User: A phenylalanine on a strand, with valine and leucine nearby, marks this site on a deoxynucleoside kinase domain-containing protein from Lactuca. How does my 65-residue minibinder meet it?

Target: MDENQVFPKVDVHYNGTFVPNPLVYFALEVLQLNEDANEFVFFDFIKYVEKLIDFRCKHVYFYIPEARLSERLQTLQNKCDYSEFLEVANAYRHVDVYIDHDNEPIFEWIQKEQPNNE

Starting binder: QRASREQQEEFMAKAQVVAARAQRAYRRLRESGLSSEEFREQNQQIYRRFKRMIYEVAREVYAAQ

This is the structural model for those sequences.
Amino acid sequence: MDENQVFPKVDVHYNGTFVPNPLVYFALEVLQLNEDANEFVFFDFIKYVEKLIDFRCKHVYFYIPEARLSERLQTLQNKCDYSEFLEVANAYRHVDVYIDHDNEPIFEWIQKEQPNNE
Amino acid sequence: QRASREQQEEFMAKAQVVAARAQRAYRRLRESGLSSEEFREQNQQIYRRFKRMIYEVAREVYAAQ
């Protein structure tokens, strides 16, 4: 069996902050997970991540590769989101996860980056 | 007031300098061998300063309109 990537690569960006205008995340640390996200249900995945990074994951987002503009970030906050996250991870073989430590109003910032808000 | 593309580029350039400095401070802390409690306390200081400086850059760059 080839030693090709067996499961999706997940990079967790944490110890950082989102900023608006443009909407980006500045991370002090990035951690690549060593487990297959497909082997978790949402709740257990979050607990696993919290243990690894030693931070609470109250508000979590993921980045859809090849998405454009303000549609790049999606929430990862319930079982439905997790199913969508897995679909993206398996389709693209790589996904970035971002941990919001400050309860920032991310959705309000996404709305401000819509095409006609400038 | 709304930000121009030039202001956004200036913000990003300055913010990345701040982030790089904070990342270096964080890496030195990670290599310091502190206990988990001491590490968490020191990391919070780095994080708060980093976030404060990022928002100071935003205020400076965008208030110049």
């Amino acid at each position: 069996m080839d030693e090709n990537q067996v499961f999706p690569k997940v990079d967790v960006h944490y110890n950082g902050t989102f900023v608006p205008n443009p909407l980006v995340y500045f991370a002090l640390e990035v951690l690549q997970l060593n487990e297959d996200a497909n082997e978790f249900v949402f709740f257990d995945f979050i607990k696993y991540v919290e243990k690894l990074i030693d931070f609470r994951c109250k508000h979590v987002y993921f980045y859809i590769p090849e998405a454009r503009l303000s549609e790049r970030l999606q929430t990862l906050q319930n079982k439905c989101d997790y199913s969508e996250f897995l679909e993206v991870a398996n389709a693209y073989r790589h996904v970035d996860v971002y941990i919001d430590h400050d309860n920032e109003p991310i959705f309000e910032w996404i709305q401000k980056e819509q095409p006609n808000n400038e | 007031q709304r930000a121009s593309r030039e202001q956004q580029e200036e913000f990003m350039a300055k913010a990345q300098v701040v982030a790089a400095r904070a990342q270096r401070a964080y890496r030195r802390l990670r290599e310091s061998g502190l206990s988990s409690e001491e590490f968490r306390e020191q990391n919070q200081q780095i994080y708060r300063r980093f976030k404060r400086m990022i928002y100071e850059v935003a205020r400076e760059v965008y208030a110049a309109q």

Expert: All structures and outcomes here are computed predictions, not measurements. That phenylalanine is target F26, covered by binder F11, M12 and A15 from the first helix and F50 from the second. Binder Q8 and Y62 reach the target's P20–P22 loop, while binder Y47 and K51 face an acidic loop around target D102. Substitutions always refer to the binder, and each round starts from the best version so far, the working design.

User: Is complex formation favoured or disfavoured by Q8T with F50E?

Expert: Disfavoured, in the prediction, so the start stays. Binder F50 rests against target T17, F26 and L28, whereas glutamate only grazes target N15 and F26. Threonine at 8 loses the hydrogen bond to target N21. Either loss could be responsible.

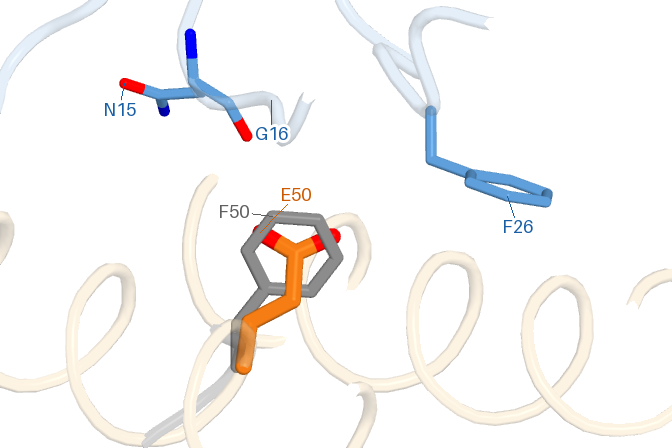
F50E near target N15, G16 and F26, with the old binder laid onto the new pose, the old side chain gray, the new orange and target residues blue. Here and below, any dashes link polar atoms that lie close in one sampled model; the discussion ignores those that don't recur across predictions.

User: Is Q8T with Y26R an upgrade?

Expert: No, a predicted downgrade, and neither is kept. Binder Y26, on the first helix, lies against target E29, so arginine might seem suitable. But the variant cannot be placed reliably, leaving no contacts to explain the result. Q8T is common to both setbacks, though never tested alone.

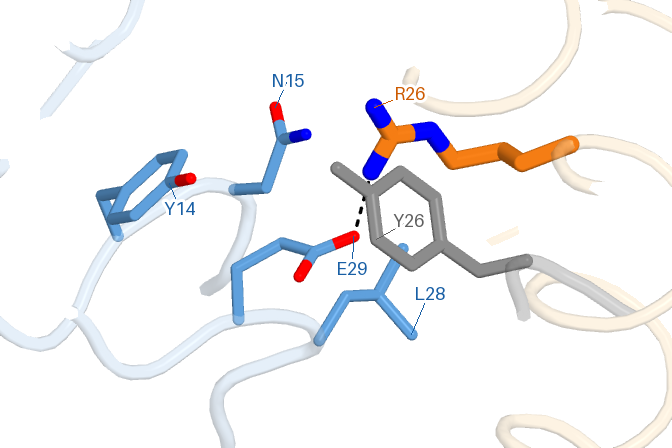
Y26R with target Y14, N15, L28 and E29.

User: Is Y47F with Y55E neutral as far as binding goes?

Expert: Yes, predicted to be neutral, so the start remains. Phenylalanine at 47 stays against target N15, G16 and D102 but lacks the hydroxyl for hydrogen bonding. Binder Y55 has only glancing contacts, which glutamate gives up. Neither tyrosine seems essential at this stage.

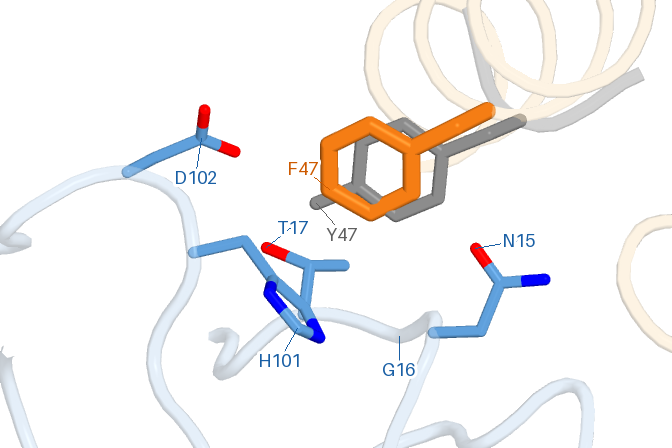
Y47F among target N15, G16, T17 and D102.

User: Would swapping the working design for the Q23K, Y47R variant improve our hit?

Expert: Yes, a predicted improvement, and both carry forward. Arginine at 47 keeps the hydrogen bond to the target G16 backbone, adds one to target N15 and forms a salt bridge with target D102. Lysine at 23, on the first helix, still touches target L28 but drops the bond to the target A27 backbone. Positive charge beside the acidic loop is a plausible cause, although the pair shares the credit.

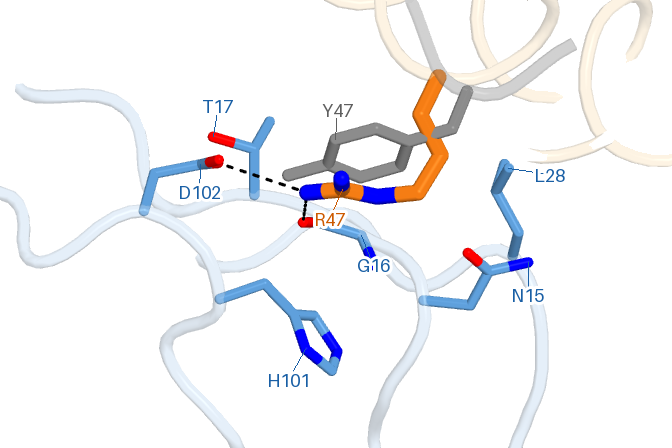
Y47R among target N15, G16, H101 and D102.

User: After I46L and A58K, how well does this binder bind?

Expert: Probably better than before, by the prediction, and both join the working design. On the second helix, binder A58 has no lasting contact, while lysine is long enough to donate a hydrogen bond to the target P20 backbone. Position 46 just brushes target L28 either way. Binder F11 also settles against target P22, and binder Y55 against target V19, suggesting a closer fit around that loop.

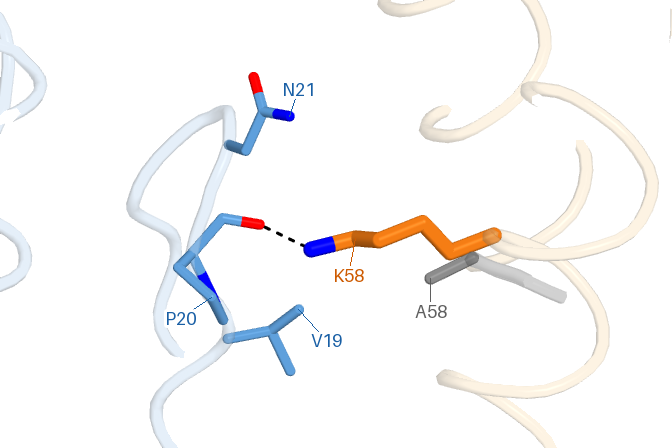
A58K beside target V19, P20 and N21.

User: Do R30K and K58Q favour or disfavour complex formation?

Expert: Neither; predicted formation is unaffected, and they are left out. Lysine at 30 preserves the first helix's salt bridge to target E29. Glutamine at 58 bonds to the backbone of target P20 and N21, so hydrogen bonding may matter more there than positive charge.

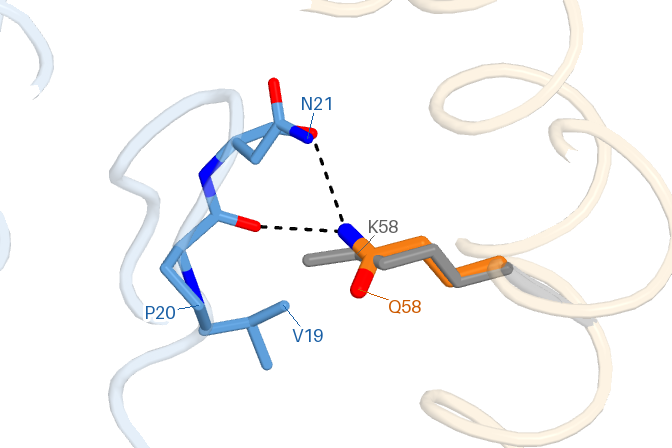
K58Q beside target V19, P20 and N21.

User: Would Q8I with Y62D be an upgrade?

Expert: No, more of a sidegrade as modelled, so nothing changes. Isoleucine at 8 still meets target P22, but both positions lose their hydrogen bonds to target N21. The backbone of binder Q1 and A3 bonds to that residue instead, perhaps compensating.

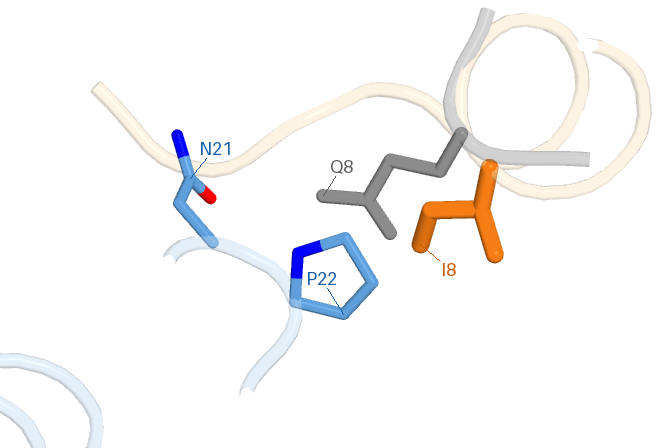
Q8I beside target N21 and P22.

User: Is A19S with K23P a neutral change for binding?

Expert: No, it is predicted to be detrimental and is dropped. Serine at 19, on the first helix, sits closer to target F26 than alanine does, but proline at 23 nearly loses target L28. Proline also lacks the backbone NH that a helix uses, so it may unsettle this stretch.

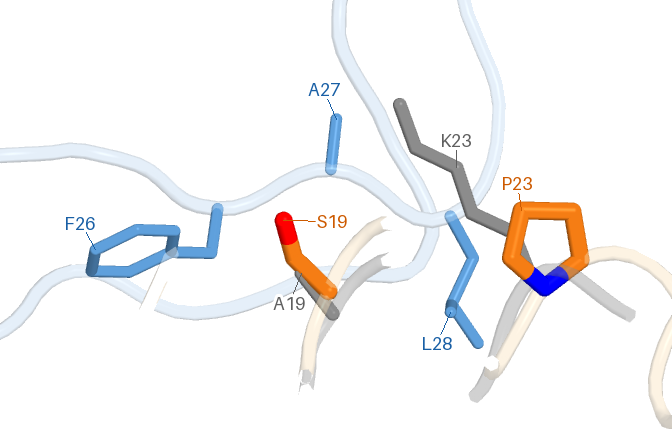
K23P and A19S along target F26, A27 and L28.

User: Would switching to the F50E, I54L variant improve our hit?

Expert: No, the computed change is lateral, and the working design stands. Glutamate at 50 largely gives up target F26 and L28, while leucine at 54, a turn along the helix, presses on target V19 and F26, which isoleucine only skims. That may offset the lost ring, or F50E may have contributed little to the earlier setback.

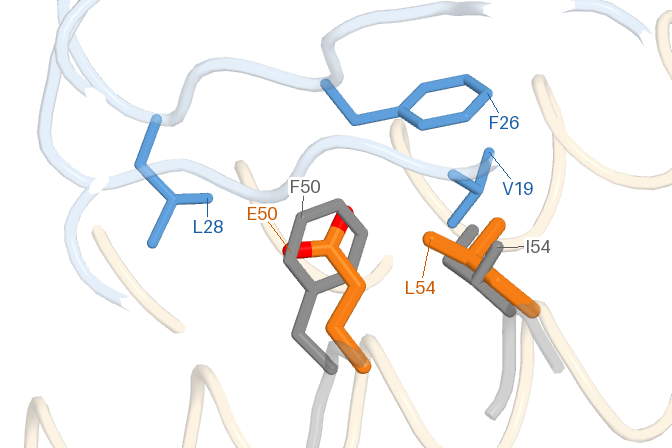
I54L and F50E with target V19, F26 and L28.

User: With F11G and A15L, how well does it bind?

Expert: Probably far less well, according to the prediction, so both are discarded. Glycine removes the ring lying on target V19 and P22. The binder sits differently, with position 15 moving from target F26 to target P20. Lost hydrophobic contact, a more flexible helix or crowding by leucine could each contribute.

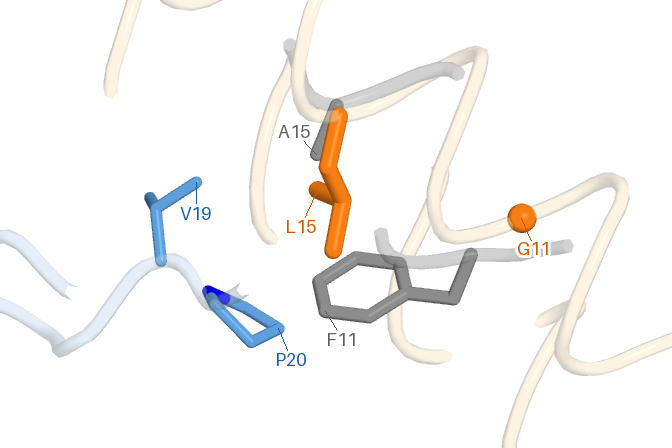
F11G and A15L near target V19 and P20, with the old binder laid onto the new pose.

User: Is the complex favoured or disfavoured by A19L with Y26L?

Expert: Favoured, as modelled, and this becomes the working design. Leucine at 19 rests on target F26, which alanine hardly reaches, while leucine at 26 keeps the tyrosine's contacts with target L28 and E29. Fuller burial of the target's ring is a reasonable explanation, though neither substitution is isolated.

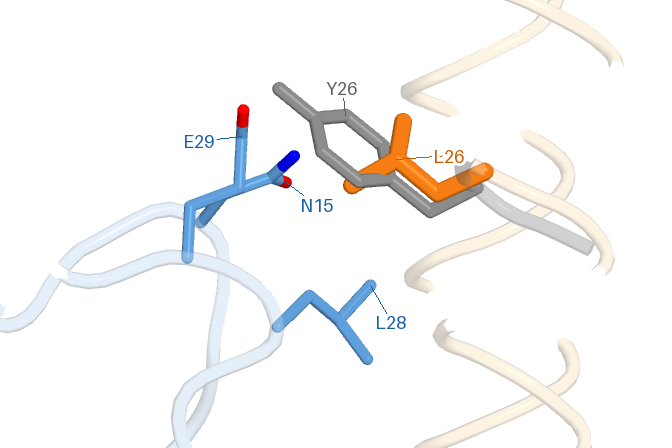
Y26L with target N15, L28 and E29.

User: Is A15F with R47E an upgrade?

Expert: No, a large predicted downgrade, and it is rejected. No dependable arrangement emerges, so only the old contacts offer clues. Glutamate at 47 would replace the salt bridge to target D102 with repulsion, and phenylalanine at 15 might be too bulky against target F26.

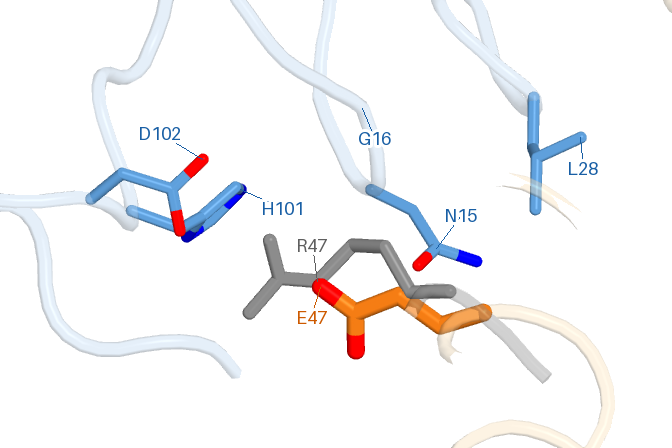
R47E with target N15, G16, H101 and D102.

User: Are F11D and Q16Y neutral for binding?

Expert: No, they are predicted to be strongly detrimental, and neither stays. Binder F11 spans target V19, P22 and F26, whereas aspartate holds none of them. Tyrosine at 16 gains contact with target F26, yet the pair still fares badly. A short, charged side chain probably suits the nonpolar patch under position 11 poorly.

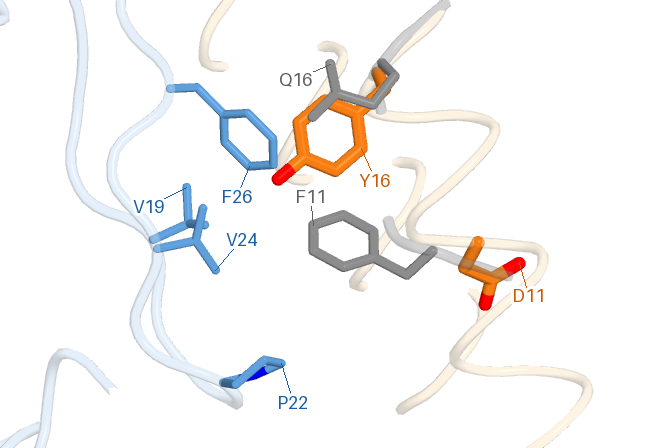
F11D and Q16Y with target V19, P22, V24 and F26.

User: Would trading the working design for the A15M, A22D variant improve our hit?

Expert: No, it is expected to be a lateral move and is not adopted. Methionine at 15 still meets target F26, so that position can take more than alanine. Position 22 stays at the fringe of target L28, which may be why a charge is tolerated.

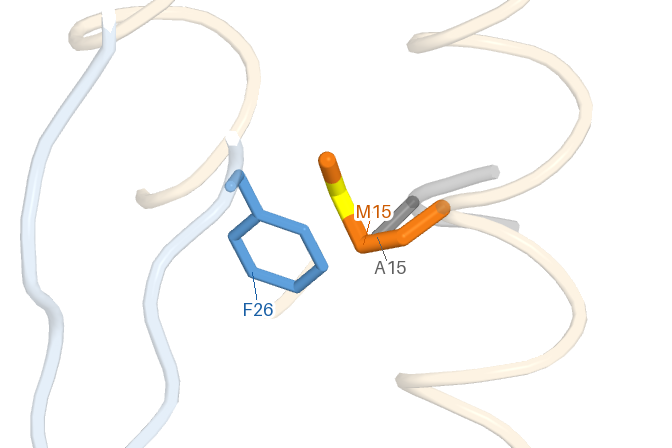
A15M beside target F26.

User: After Q8M and F11Y, how well does it bind?

Expert: About as well as before, the prediction suggests, so the working design holds. Methionine at 8 keeps contact with target P22. Tyrosine at 11 loses target V19 but still covers target P22 and F26, apparently doing much of what phenylalanine does.

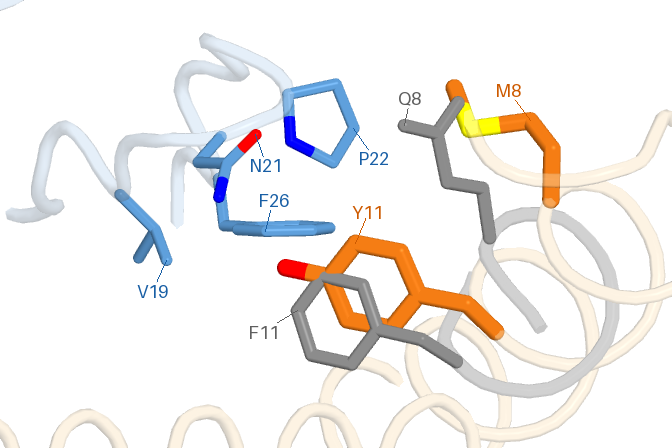
F11Y and Q8M with target V19, N21, P22 and F26.

User: Does F11Y with K58R favour or disfavour the complex?

Expert: Neither, in the prediction, and the pair is set aside. Tyrosine at 11 retains only target P22 this time, and arginine at 58 reproduces lysine's bond to the target P20 backbone. Lysine, glutamine and arginine all seem to serve as donors there.

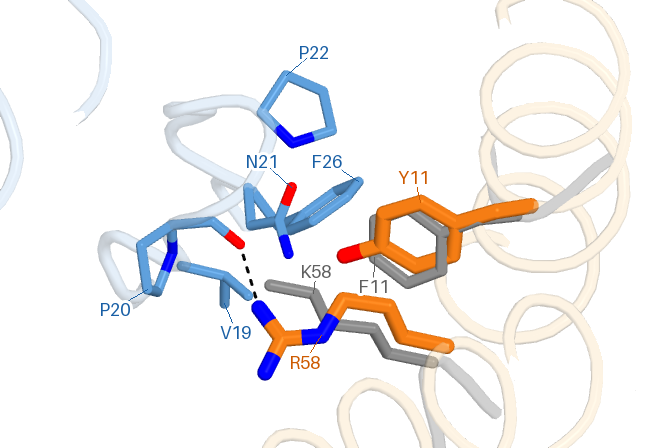
F11Y and K58R with target V19, P20, P22 and F26.

User: Does N43Y with K51N count as an upgrade?

Expert: No, a steep downgrade as computed, so neither is retained. Tyrosine at 43, on the second helix, keeps a hydrogen bond to target N15 and adds contact with target F55. Asparagine at 51 trades salt bridges with target D102 and E104 for a hydrogen bond to the former. The lost charge is the likelier cause, though tyrosine's bulk cannot be excluded.

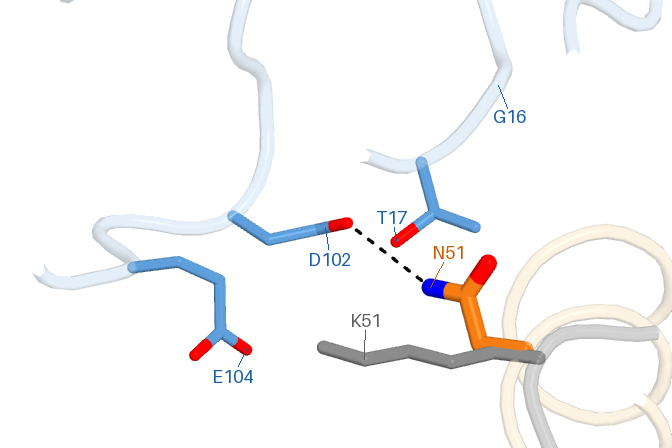
K51N with target G16, T17, D102 and E104.

User: Is L26E with R47K neutral where binding is concerned?

Expert: No, it is expected to be very detrimental and goes no further. The binder shifts, with glutamate at 26 leaving target L28 and E29, possibly repelled by the latter. Lysine at 47 is still positive, yet loses arginine's contacts with target N15, G16, H101 and D102. Arginine's broad, hydrogen-bonding tip may matter, or those losses may simply follow from the shift.

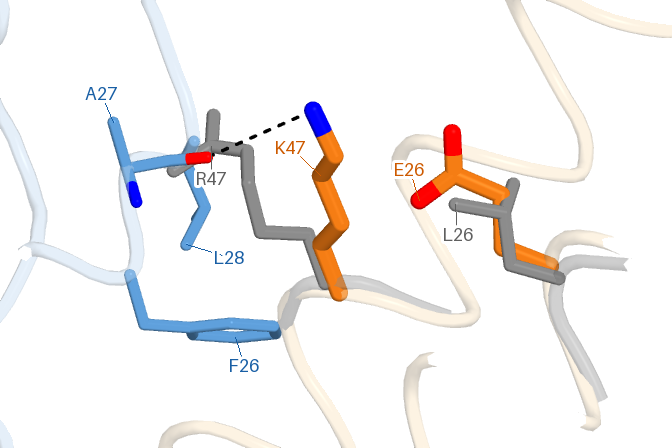
R47K and L26E near target F26, A27 and L28, with the old binder laid onto the new pose.

User: Would replacing the working design with the Y55V, K58D variant improve our hit?

Expert: No, a major predicted setback, so it is not taken up. Valine at 55 loses the tyrosine's contact with target V19 and P20, and aspartate at 58 cannot donate a hydrogen bond to the target P20 backbone. The earlier tolerance of Y55E points toward K58D, but binder Y55 is less engaged in that earlier design, so both may matter.

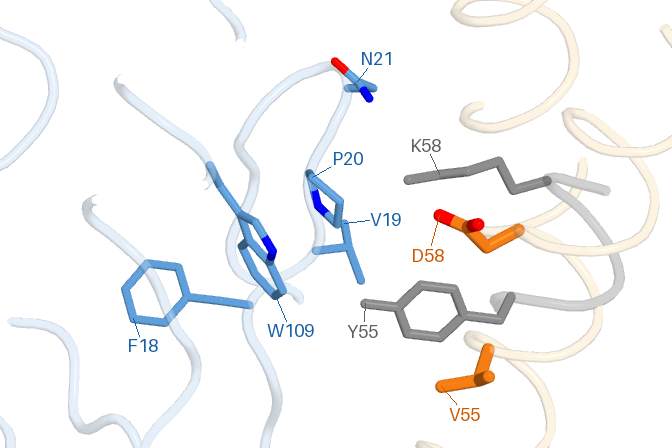
Y55V and K58D with target F18, V19, P20 and N21.

User: Which design is best overall?

Expert: The one carrying A19L, Q23K, Y26L, I46L, Y47R and A58K. It is predicted to bind far better than the start, with a confidently modelled interface.

Final binder: QRASREQQEEFMAKAQVVLARAKRALRRLRESGLSSEEFREQNQQLRRRFKRMIYEVKREVYAAQ

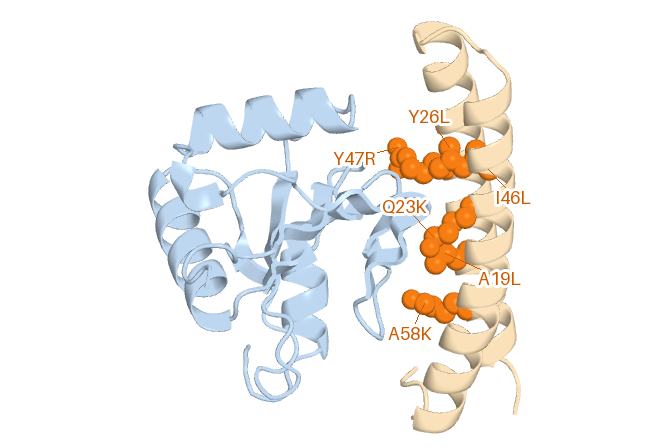
The whole final complex, with the target pale blue, the binder pale orange and side chains that differ from the start as orange spheres.

User: What does this target want from a binder?

Expert: The predictions favour hydrophobic cover over target V19, P22, F26 and L28. On the binder, that means an aromatic ring at 11 and leucines at 19 and 26, supported by M12, A15, F50, I54 and Y55.

Around that patch, they favour positive charge: binder R47 and K51 at the loop bearing target D102 and E104, arginine or lysine at 30 for target E29, and binder R40, never varied, opposite target D54. Binder position 58 suits a long hydrogen-bond donor that reaches the target P20 backbone, while positions 22 and 62 look more forgiving.

Because substitutions come in pairs, individual preferences remain inferences. With that caution, the predictions argue against removing the binder's ring at 11 or its charge at 51, putting proline at 23, or placing acidic side chains at 11, 26, 47 or 58.